# Mutating a minibinder against lumazine synthase

The target was 6,7-dimethyl-8-ribityllumazine synthase, an enzyme of riboflavin biosynthesis, from a bacterium of the PVC group. The site took in its extended N-terminal segment, the strand around its middle-to-late sequence, and the neighboring helices.

Target sequence: MGKGISKSIDPIGGIGARQVLGTLDASGMRFGIVVARFNDELTDELARSACQCLEQHGAKPETIDVVRVPGAYEIPVVAEKMAAGKRYDALIVLGVVVEGETQHAQMIIDTTGQSILDIACRHQIPVINEIVGVRNWAQAKARCLGGENTRGWYAAEAAIETARVYKQLG

Starting 76-residue binder: MSSSKYDQKEIIRVILELVKEGRVKVKPGEEAAFILKTKDGDNIYVAMKRHAENSFQIFLFFENGGHVVFHVDADN

This is the structural model for those sequences.
Amino acid sequence: MGKGISKSIDPIGGIGARQVLGTLDASGMRFGIVVARFNDELTDELARSACQCLEQHGAKPETIDVVRVPGAYEIPVVAEKMAAGKRYDALIVLGVVVEGETQHAQMIIDTTGQSILDIACRHQIPVINEIVGVRNWAQAKARCLGGENTRGWYAAEAAIETARVYKQLG
Amino acid sequence: MSSSKYDQKEIIRVILELVKEGRVKVKPGEEAAFILKTKDGDNIYVAMKRHAENSFQIFLFFENGGHVVFHVDADN
Repeated sequence: MGKGISKSIDPIGGIGARQVLGTLDASGMRFGIVVARFNDELTDELARSACQCLEQHGAKPETIDVVRVPGAYEIPVVAEKMAAGKRYDALIVLGVVVEGETQHAQMIIDTTGQSILDIACRHQIPVINEIVGVRNWAQAKARCLGGENTRGWYAAEAAIETARVYKQLG
Repeated sequence: MSSSKYDQKEIIRVILELVKEGRVKVKPGEEAAFILKTKDGDNIYVAMKRHAENSFQIFLFFENGGHVVFHVDADN
């Protein structure tokens, strides 16, 4: 019996409607950000946008740890160490992989994505994955630059919302 | 080699197929939530925000307490 997913779905109904939803209130929380330096012109903007979002919603700068690693492949091992330390309410991982810069871009995205999912399940901590895979630089810029419409901003919103959900469950 | 309990690529594939088939209805700017079942009988609670025509932010909640969020870009 494999790890397959059935196409049978339950209606949204009451089970999914326990309505444990988070709010955009980051006060009192700690966040860990792991960001790849590869393509740092873009990844620095992702990290900046994420930090700006967290701070705009009440996180203090001293409660946000930004850890830089060389590339996307180095993100999972660092994220795992941070998750195991139990010091954060949520983790955010940020990277940019452009197809023209490597012939294995899709394999990098798939491998790191699966690793991040495994880490979140193993350590029971929210992990927001924005290791962005794009076909070209125009697409990379569109996703990483522009403030509140960036993957970095969306990642921070998700981190806050999810961390609040976890606090409601505990 | 560690064995993953959940296969993210398979989860993504199924979610995108359900959207394409109209079984999950979510327009740009909308959100949707539903439960996927694994062949082993586990529930995966899915919430998603469609930020644009082919941009989905997917929240997965696993019965063991794990939670991951990621973006999926889908070609139309």

All structures and binding outcomes described here were computed rather than measured. Each variant was made from the running best, initially the starting binder, and compared with it.

## 1. D7E and E10A

Binder Asp7, in a loop, rested against target Lys3, and Glu10, in the helix, lay against target Ile5. Predicted affinity following D7E and E10A turned out much lower, and both were dropped. The variant could not be placed reliably on the target. Lengthening one acid and removing the other may have disturbed the fit to the target's N-terminus, but their effects could not be separated.

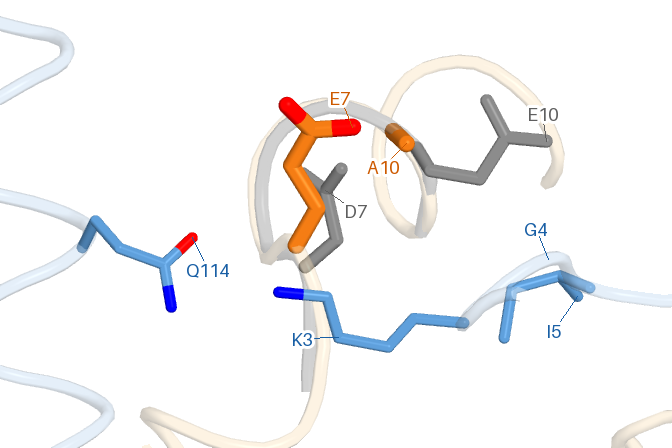
D7E and E10A overlaid on the earlier pose near target Lys3, Gly4, Ile5 and Gln114, with old side chains gray, new ones orange and target residues blue. Dashes in these pictures mark polar contacts in a single prediction; some don't hold up in repeat predictions, and the text doesn't count them.

## 2. E10D

This variant shortened binder Glu10, which lay against target Ile5, while keeping its charge. With E10D in place, predicted binding rose, and the variant became the running best. Asp10 only grazed target Gly4 and Ile5, so the contacts did not explain the gain.

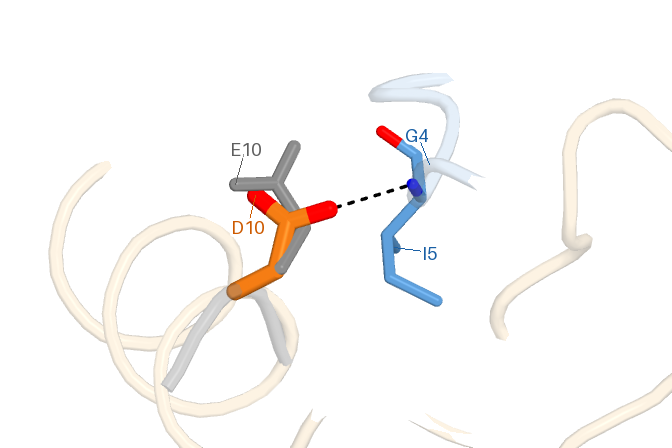
E10D beside target Gly4 and Ile5.

## 3. Q57M and D73S

Binder Gln57, in strand 3, had hydrogen-bonded to the backbone of target Tyr154 in the starting design. Asp73, in strand 4, formed salt bridges with target Arg143 and Arg151. The Q57M/D73S variant was predicted to be a far worse binder than the running best and was discarded. No dependable bound structure emerged. Serine cannot balance the arginines' charge and methionine lacks glutamine's amide, so either mutation could have been responsible.

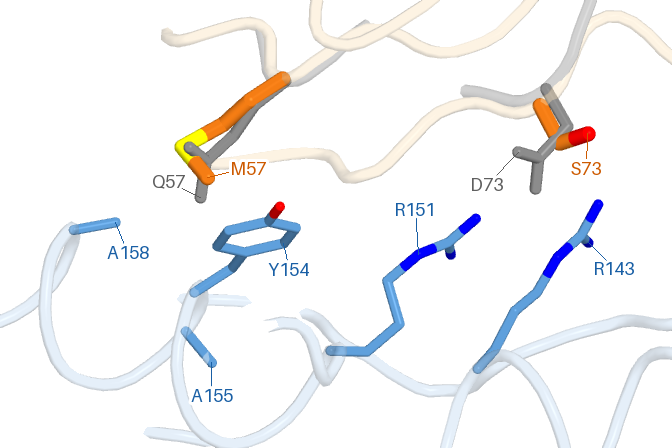
Q57M and D73S overlaid on the earlier pose with target Arg143, Arg151, Tyr154, Ala155 and Ala158.

## 4. T38Q

Binder Thr38, in strand 1, made light contact with target Gly4, Ile5 and Ser6. The T38Q variant's affinity was estimated to be lower than that of the running best, so threonine stayed. The variant's position on the target was uncertain. Threonine's branched side chain favors strand geometry, and glutamine may have supported the pairing with the target's N-terminal segment less well.

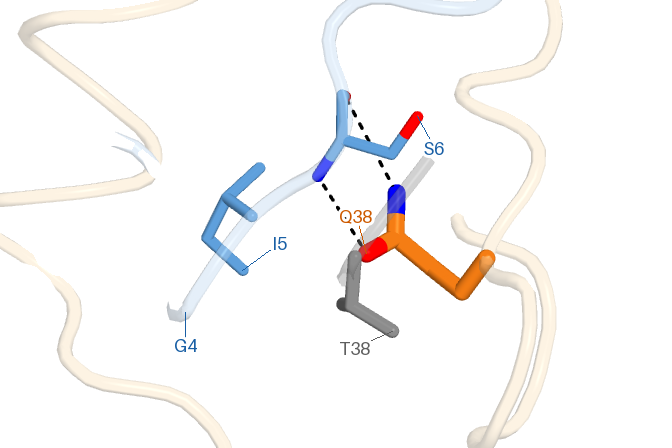
T38Q alongside target Gly4, Ile5 and Ser6.

## 5. I44V and Y45L

In binder strand 2, Ile44 brushed target Ile5 and Tyr45 brushed target Ile12. Together, I44V and Y45L sharply reduced predicted target engagement, and neither was kept. The modelling found no convincing complex. Such marginal contacts did not account for so large a loss; the smaller side chains may instead have weakened the binder's own packing.

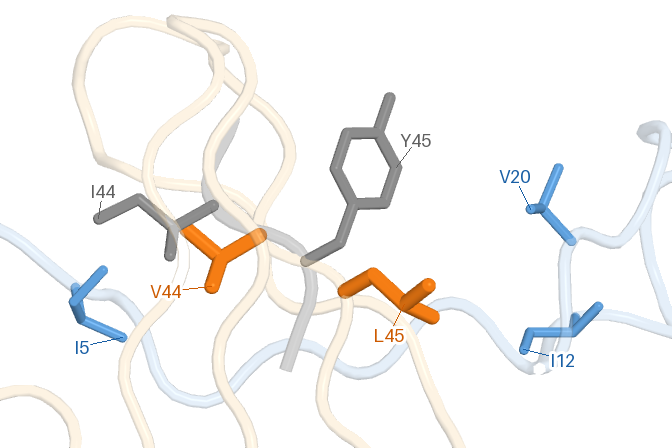
I44V and Y45L near target Ile5, Ile12 and Val20.

## 6. I35E

Binder Ile35, in strand 1, shared a backbone hydrogen bond with target Asp10, and it lay against that residue and target Ile12. Predicted binding under I35E was severely impaired, and the mutation was rejected. No binding mode could be assigned with confidence. Glutamate probably lost the nonpolar contact with Ile12 while bringing a negative charge close to the target's aspartate.

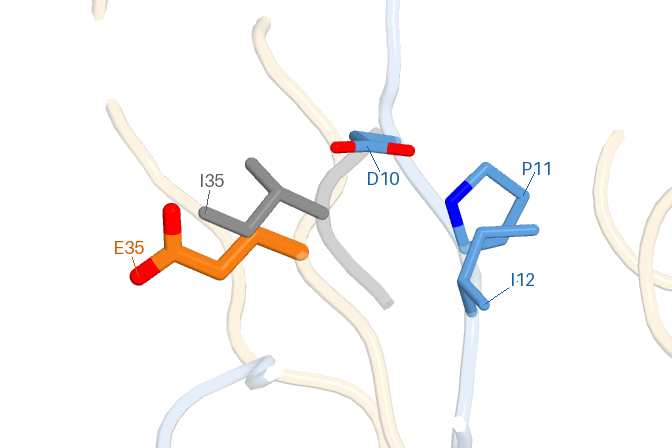
I35E with target Asp10, Pro11 and Ile12.

## 7. F59V

Binder Phe59, in strand 3, covered Ala158 and Thr162 on the target's C-terminal helix. Computed affinity following F59V turned out much lower, so phenylalanine was retained. The variant had no well-defined placement. Valine is also nonpolar, but it was probably too short to fill the space between the binder's sheet and that helix.

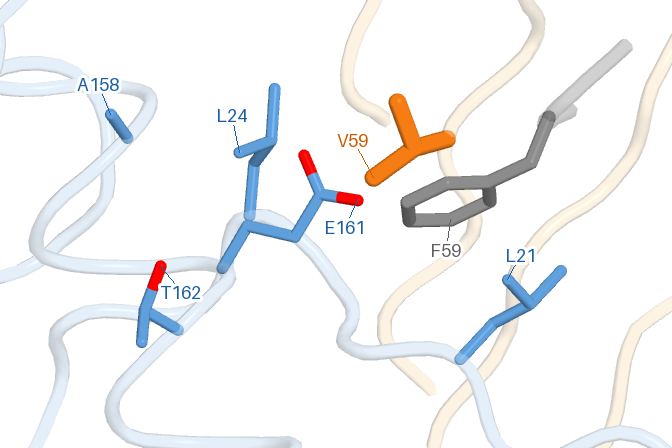
F59V among target Leu21, Leu24, Ala158, Glu161 and Thr162.

## 8. K9T and F70L

Binder Lys9, in the helix, formed a salt bridge with target Asp110, while Phe70, in strand 4, only skimmed target Asn129. With K9T and F70L in place, predicted binding fell steeply, and the pair was dropped. The complex could not be modelled reliably. Threonine cannot make the salt bridge and is less suited to helices, and leucine may have loosened the binder's packing. Neither was tested alone.

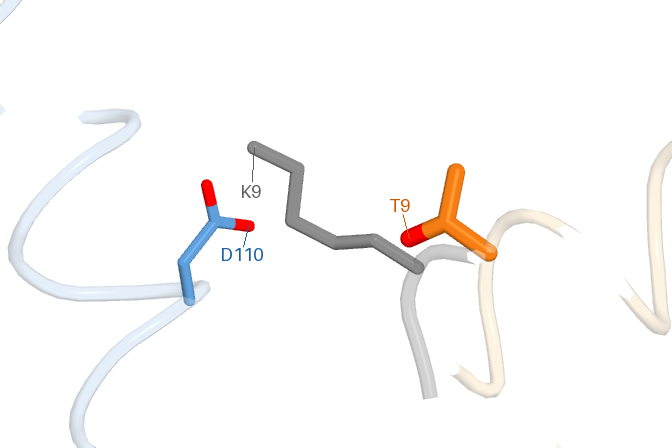
K9T beside target Asp110.

## 9. Q8L and H51R

Binder Gln8, in the helix, lay against target Gly113 and Leu117 and made a backbone hydrogen bond to target Gln114. His51, in strand 2, rested on target Tyr154. The Q8L/H51R variant was predicted to be a far better binder than the running best and replaced it.

Leu8 kept glutamine's contacts and also nestled against Gln114. Arg51 stayed on Tyr154 and added a salt bridge to target Glu157. Elsewhere, binder Leu18 gained contact with target Ile9, and binder Glu17 lost its packing against target Lys7. Leucine plausibly suited the largely nonpolar patch, and arginine offered both reach and positive charge, but the credit belonged to the pair.

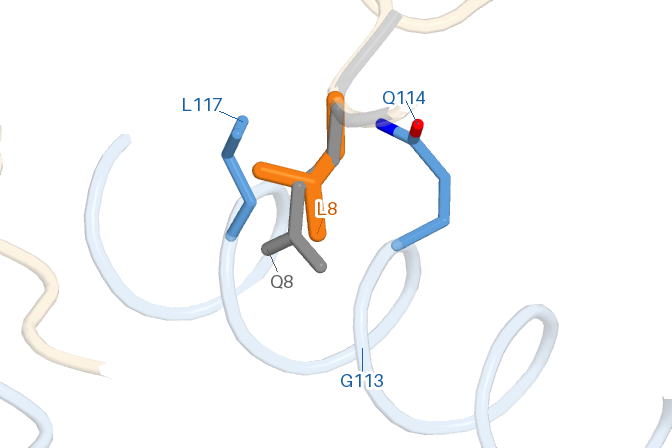
Q8L against target Gly113, Gln114 and Leu117.

## 10. H67A

Binder His67, in strand 4, touched target Pro126 and Tyr166 and paired through its backbone with target Val127. The H67A variant's affinity was estimated to be higher than that of the running best, and it was carried forward.

Ala67 kept the backbone pairing and the Pro126 contact but no longer reached Tyr166. Binder Val68 gained contact with target Ile116, while binder Glu31 lost a salt bridge to target Arg18. Removing a bulky, polar ring may have let the paired strands settle together more comfortably.

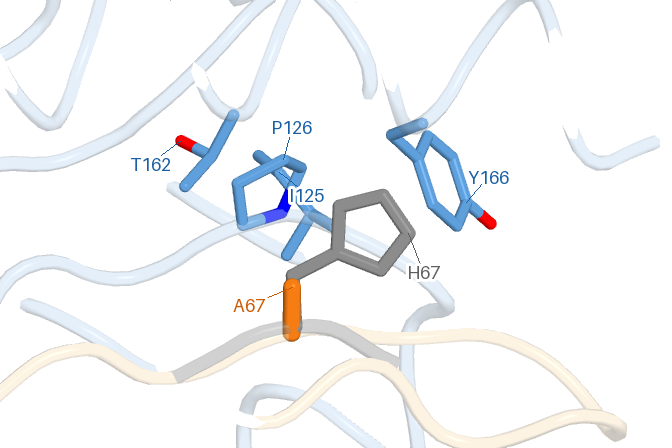
H67A near target Ile125, Pro126, Thr162 and Tyr166.

## 11. E21K and Q57N

Binder Glu21, in the helix, formed a salt bridge with target Lys7. Gln57 by now only grazed target Glu130, Tyr154 and Ala158. The combined effect of E21K and Q57N was a reduction in predicted target engagement, so neither was adopted.

Lys21 found no lasting partner, and Asn57 lightly touched Glu130 and Tyr154. Binder Arg23 lost its hydrogen bond to the backbone of target Lys7, and binder Val68 left target Ile116. Target Thr162 exchanged binder Phe59 for Val69. Reversing the charge beside Lys7 was a plausible cause, though it was not isolated.

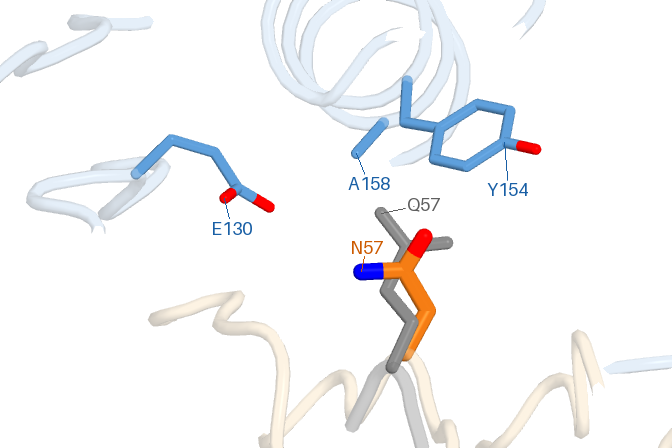
Q57N near target Glu130, Tyr154 and Ala158.

## 12. D10E and A67V

Binder Asp10 now lay against target Gly2, and Ala67 touched target Pro126 while pairing with target Val127. Predicted binding under D10E and A67V was preserved at about the same level, and the running best stood.

Glu10 returned to target Ile5. Val67 kept alanine's contacts and also reached target Thr162 and Tyr166. Binder Asn64 met target Cys121 and binder Gly65 gained a backbone hydrogen bond to Tyr166, but binder Ala47 lost target Leu21. These changes brought no net benefit.

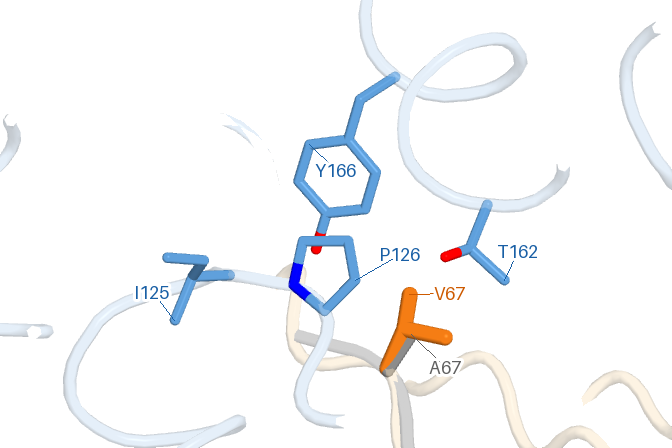
A67V with target Ile125, Pro126, Thr162 and Tyr166.

## 13. A32V

Binder Ala32, in strand 1, made only glancing contact with target Ala17. Predicted affinity following A32V turned out essentially unchanged, and alanine was kept. Val32 had no persistent contact with the target, suggesting that this position contributed little to the interface.

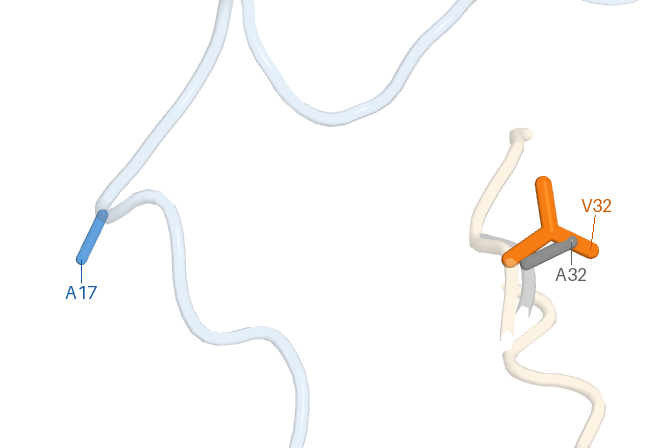
A32V near target Ala17.

## 14. F61E

Binder Phe61, in strand 3, sat among target Val20, Leu21, Thr162 and Val165. With F61E in place, predicted binding fell sharply, and the variant was discarded.

Glu61 merely brushed target Tyr166 and Leu169. Binder Ala47 and Phe59 both lost target Leu21, and binder Glu31 lost target Ala17, although binder Arg23 gained packing against target Lys7. A carboxylate is costly to bury in a nonpolar pocket, and removing the ring apparently loosened the surrounding cluster too.

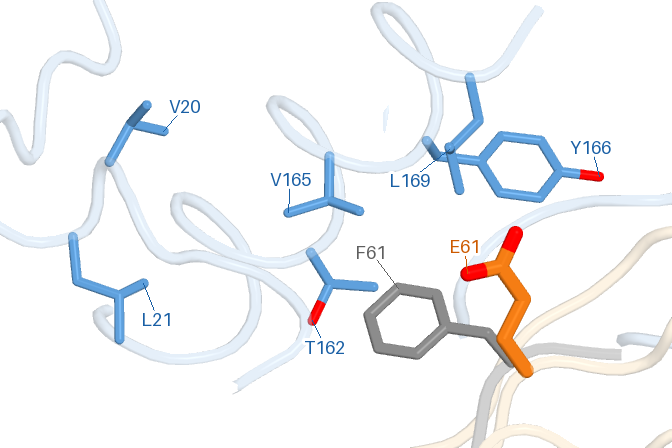
F61E amid target Val20, Leu21, Thr162, Val165, Tyr166 and Leu169.

## 15. A67V

Here binder Ala67, which touched target Pro126 and paired with target Val127, was mutated alone. The A67V variant was predicted to be about as good a binder as the running best, which remained in place.

Valine again reached target Thr162 and Tyr166, with the same gains at binder Asn64 and Gly65 and the same loss at Ala47 as in variant 12. The position seemed to accept either small nonpolar side chain, with no reward for the extra contact.

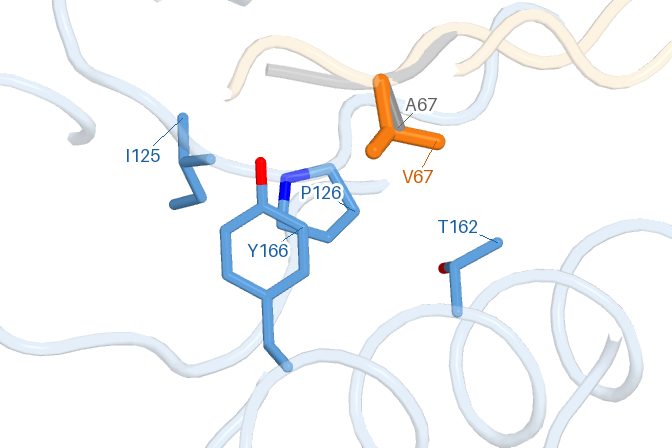
A67V on its own, with target Ile125, Pro126, Thr162 and Tyr166.

## 16. V24M

Binder Val24, in the loop after the helix, lightly touched target Ile9. The V24M variant's affinity was estimated to be close to that of the running best, and valine stayed. Met24 touched Ile9 just as lightly, while binder Arg23 gained contact with it. The longer side chain apparently found nothing useful to fill.

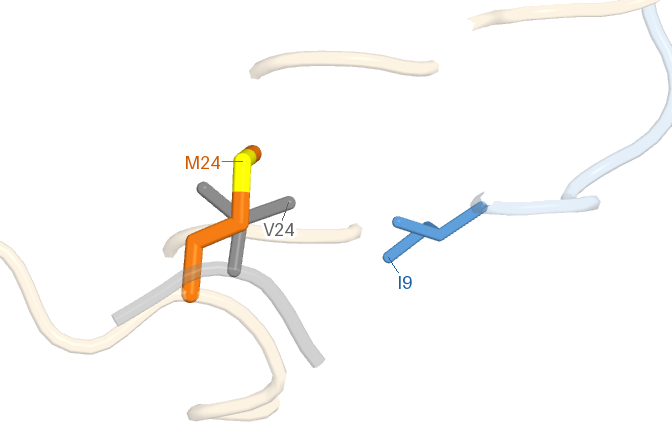
V24M beside target Ile9.

## 17. D10E and N76D

Binder Asp10 lay against target Gly2. The C-terminal Asn76 rested on target Arg135 and hydrogen-bonded with target Gly133, Arg135 and Arg143. D10E and N76D left predicted target engagement comparable to that of the running best, and neither was kept.

Glu10 again met target Ile5, and Asp76 traded the hydrogen bonds for a salt bridge with Arg135, perhaps an even exchange. As in variant 12, restoring Glu10 carried no evident cost, so the earlier advantage of aspartate may have depended on the rest of the sequence.

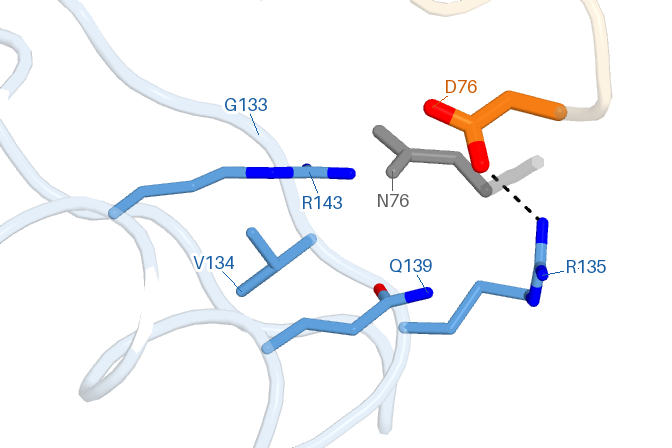
N76D near target Gly133, Val134, Arg135, Gln139 and Arg143.

## The best design and what the target wanted

The best design was variant 10, carrying Q8L, E10D, H51R and H67A. It had a confidently modelled interface and was predicted to bind far better than the starting design.

Final sequence: MSSSKYDLKDIIRVILELVKEGRVKVKPGEEAAFILKTKDGDNIYVAMKRRAENSFQIFLFFENGGAVVFHVDADN

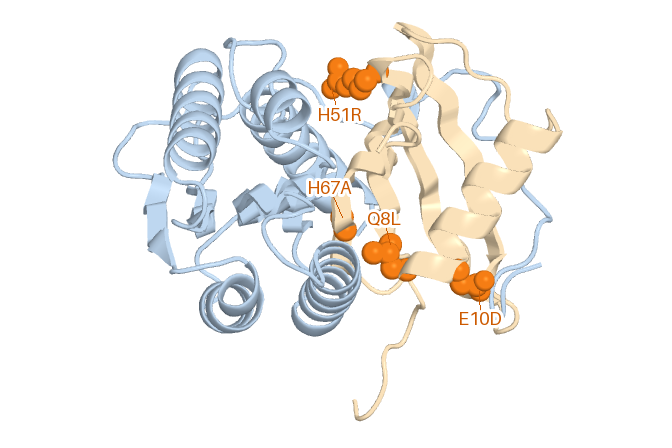
The final complex, with the target pale blue, the binder pale orange and side chains that differ from the start as orange spheres.

The predictions favored backbone pairing in two regions. Binder Ile35, Lys37 and Lys39 paired with target Asp10, Ser6 and Gly4, while binder Ala67 and Val69 paired with target Val127 and Asn129. Along these strands, the preferred binder residues were the branched Ile35 and Thr38, and a small nonpolar side chain rather than histidine at position 67.

The predictions also favored large aromatic side chains at binder positions 59 and 61, covering the patch around target Leu21, Ala158, Thr162 and Val165. Binder Leu8 near target Leu117 and binder Arg51 near target Tyr154 and Glu157 were favored as a pair. Complementary charges appeared worth keeping at binder Lys9, Glu21 and Asp73, facing target Asp110, Lys7 and the Arg143/Arg151 pair respectively, although each was changed only alongside another mutation.

The changes to avoid, by these predictions, were an acid at binder position 35 or 61, a small side chain at 59, glutamine at 38, and trimming 44 and 45 together. Extra bulk at binder positions 24 and 32 brought no predicted gain.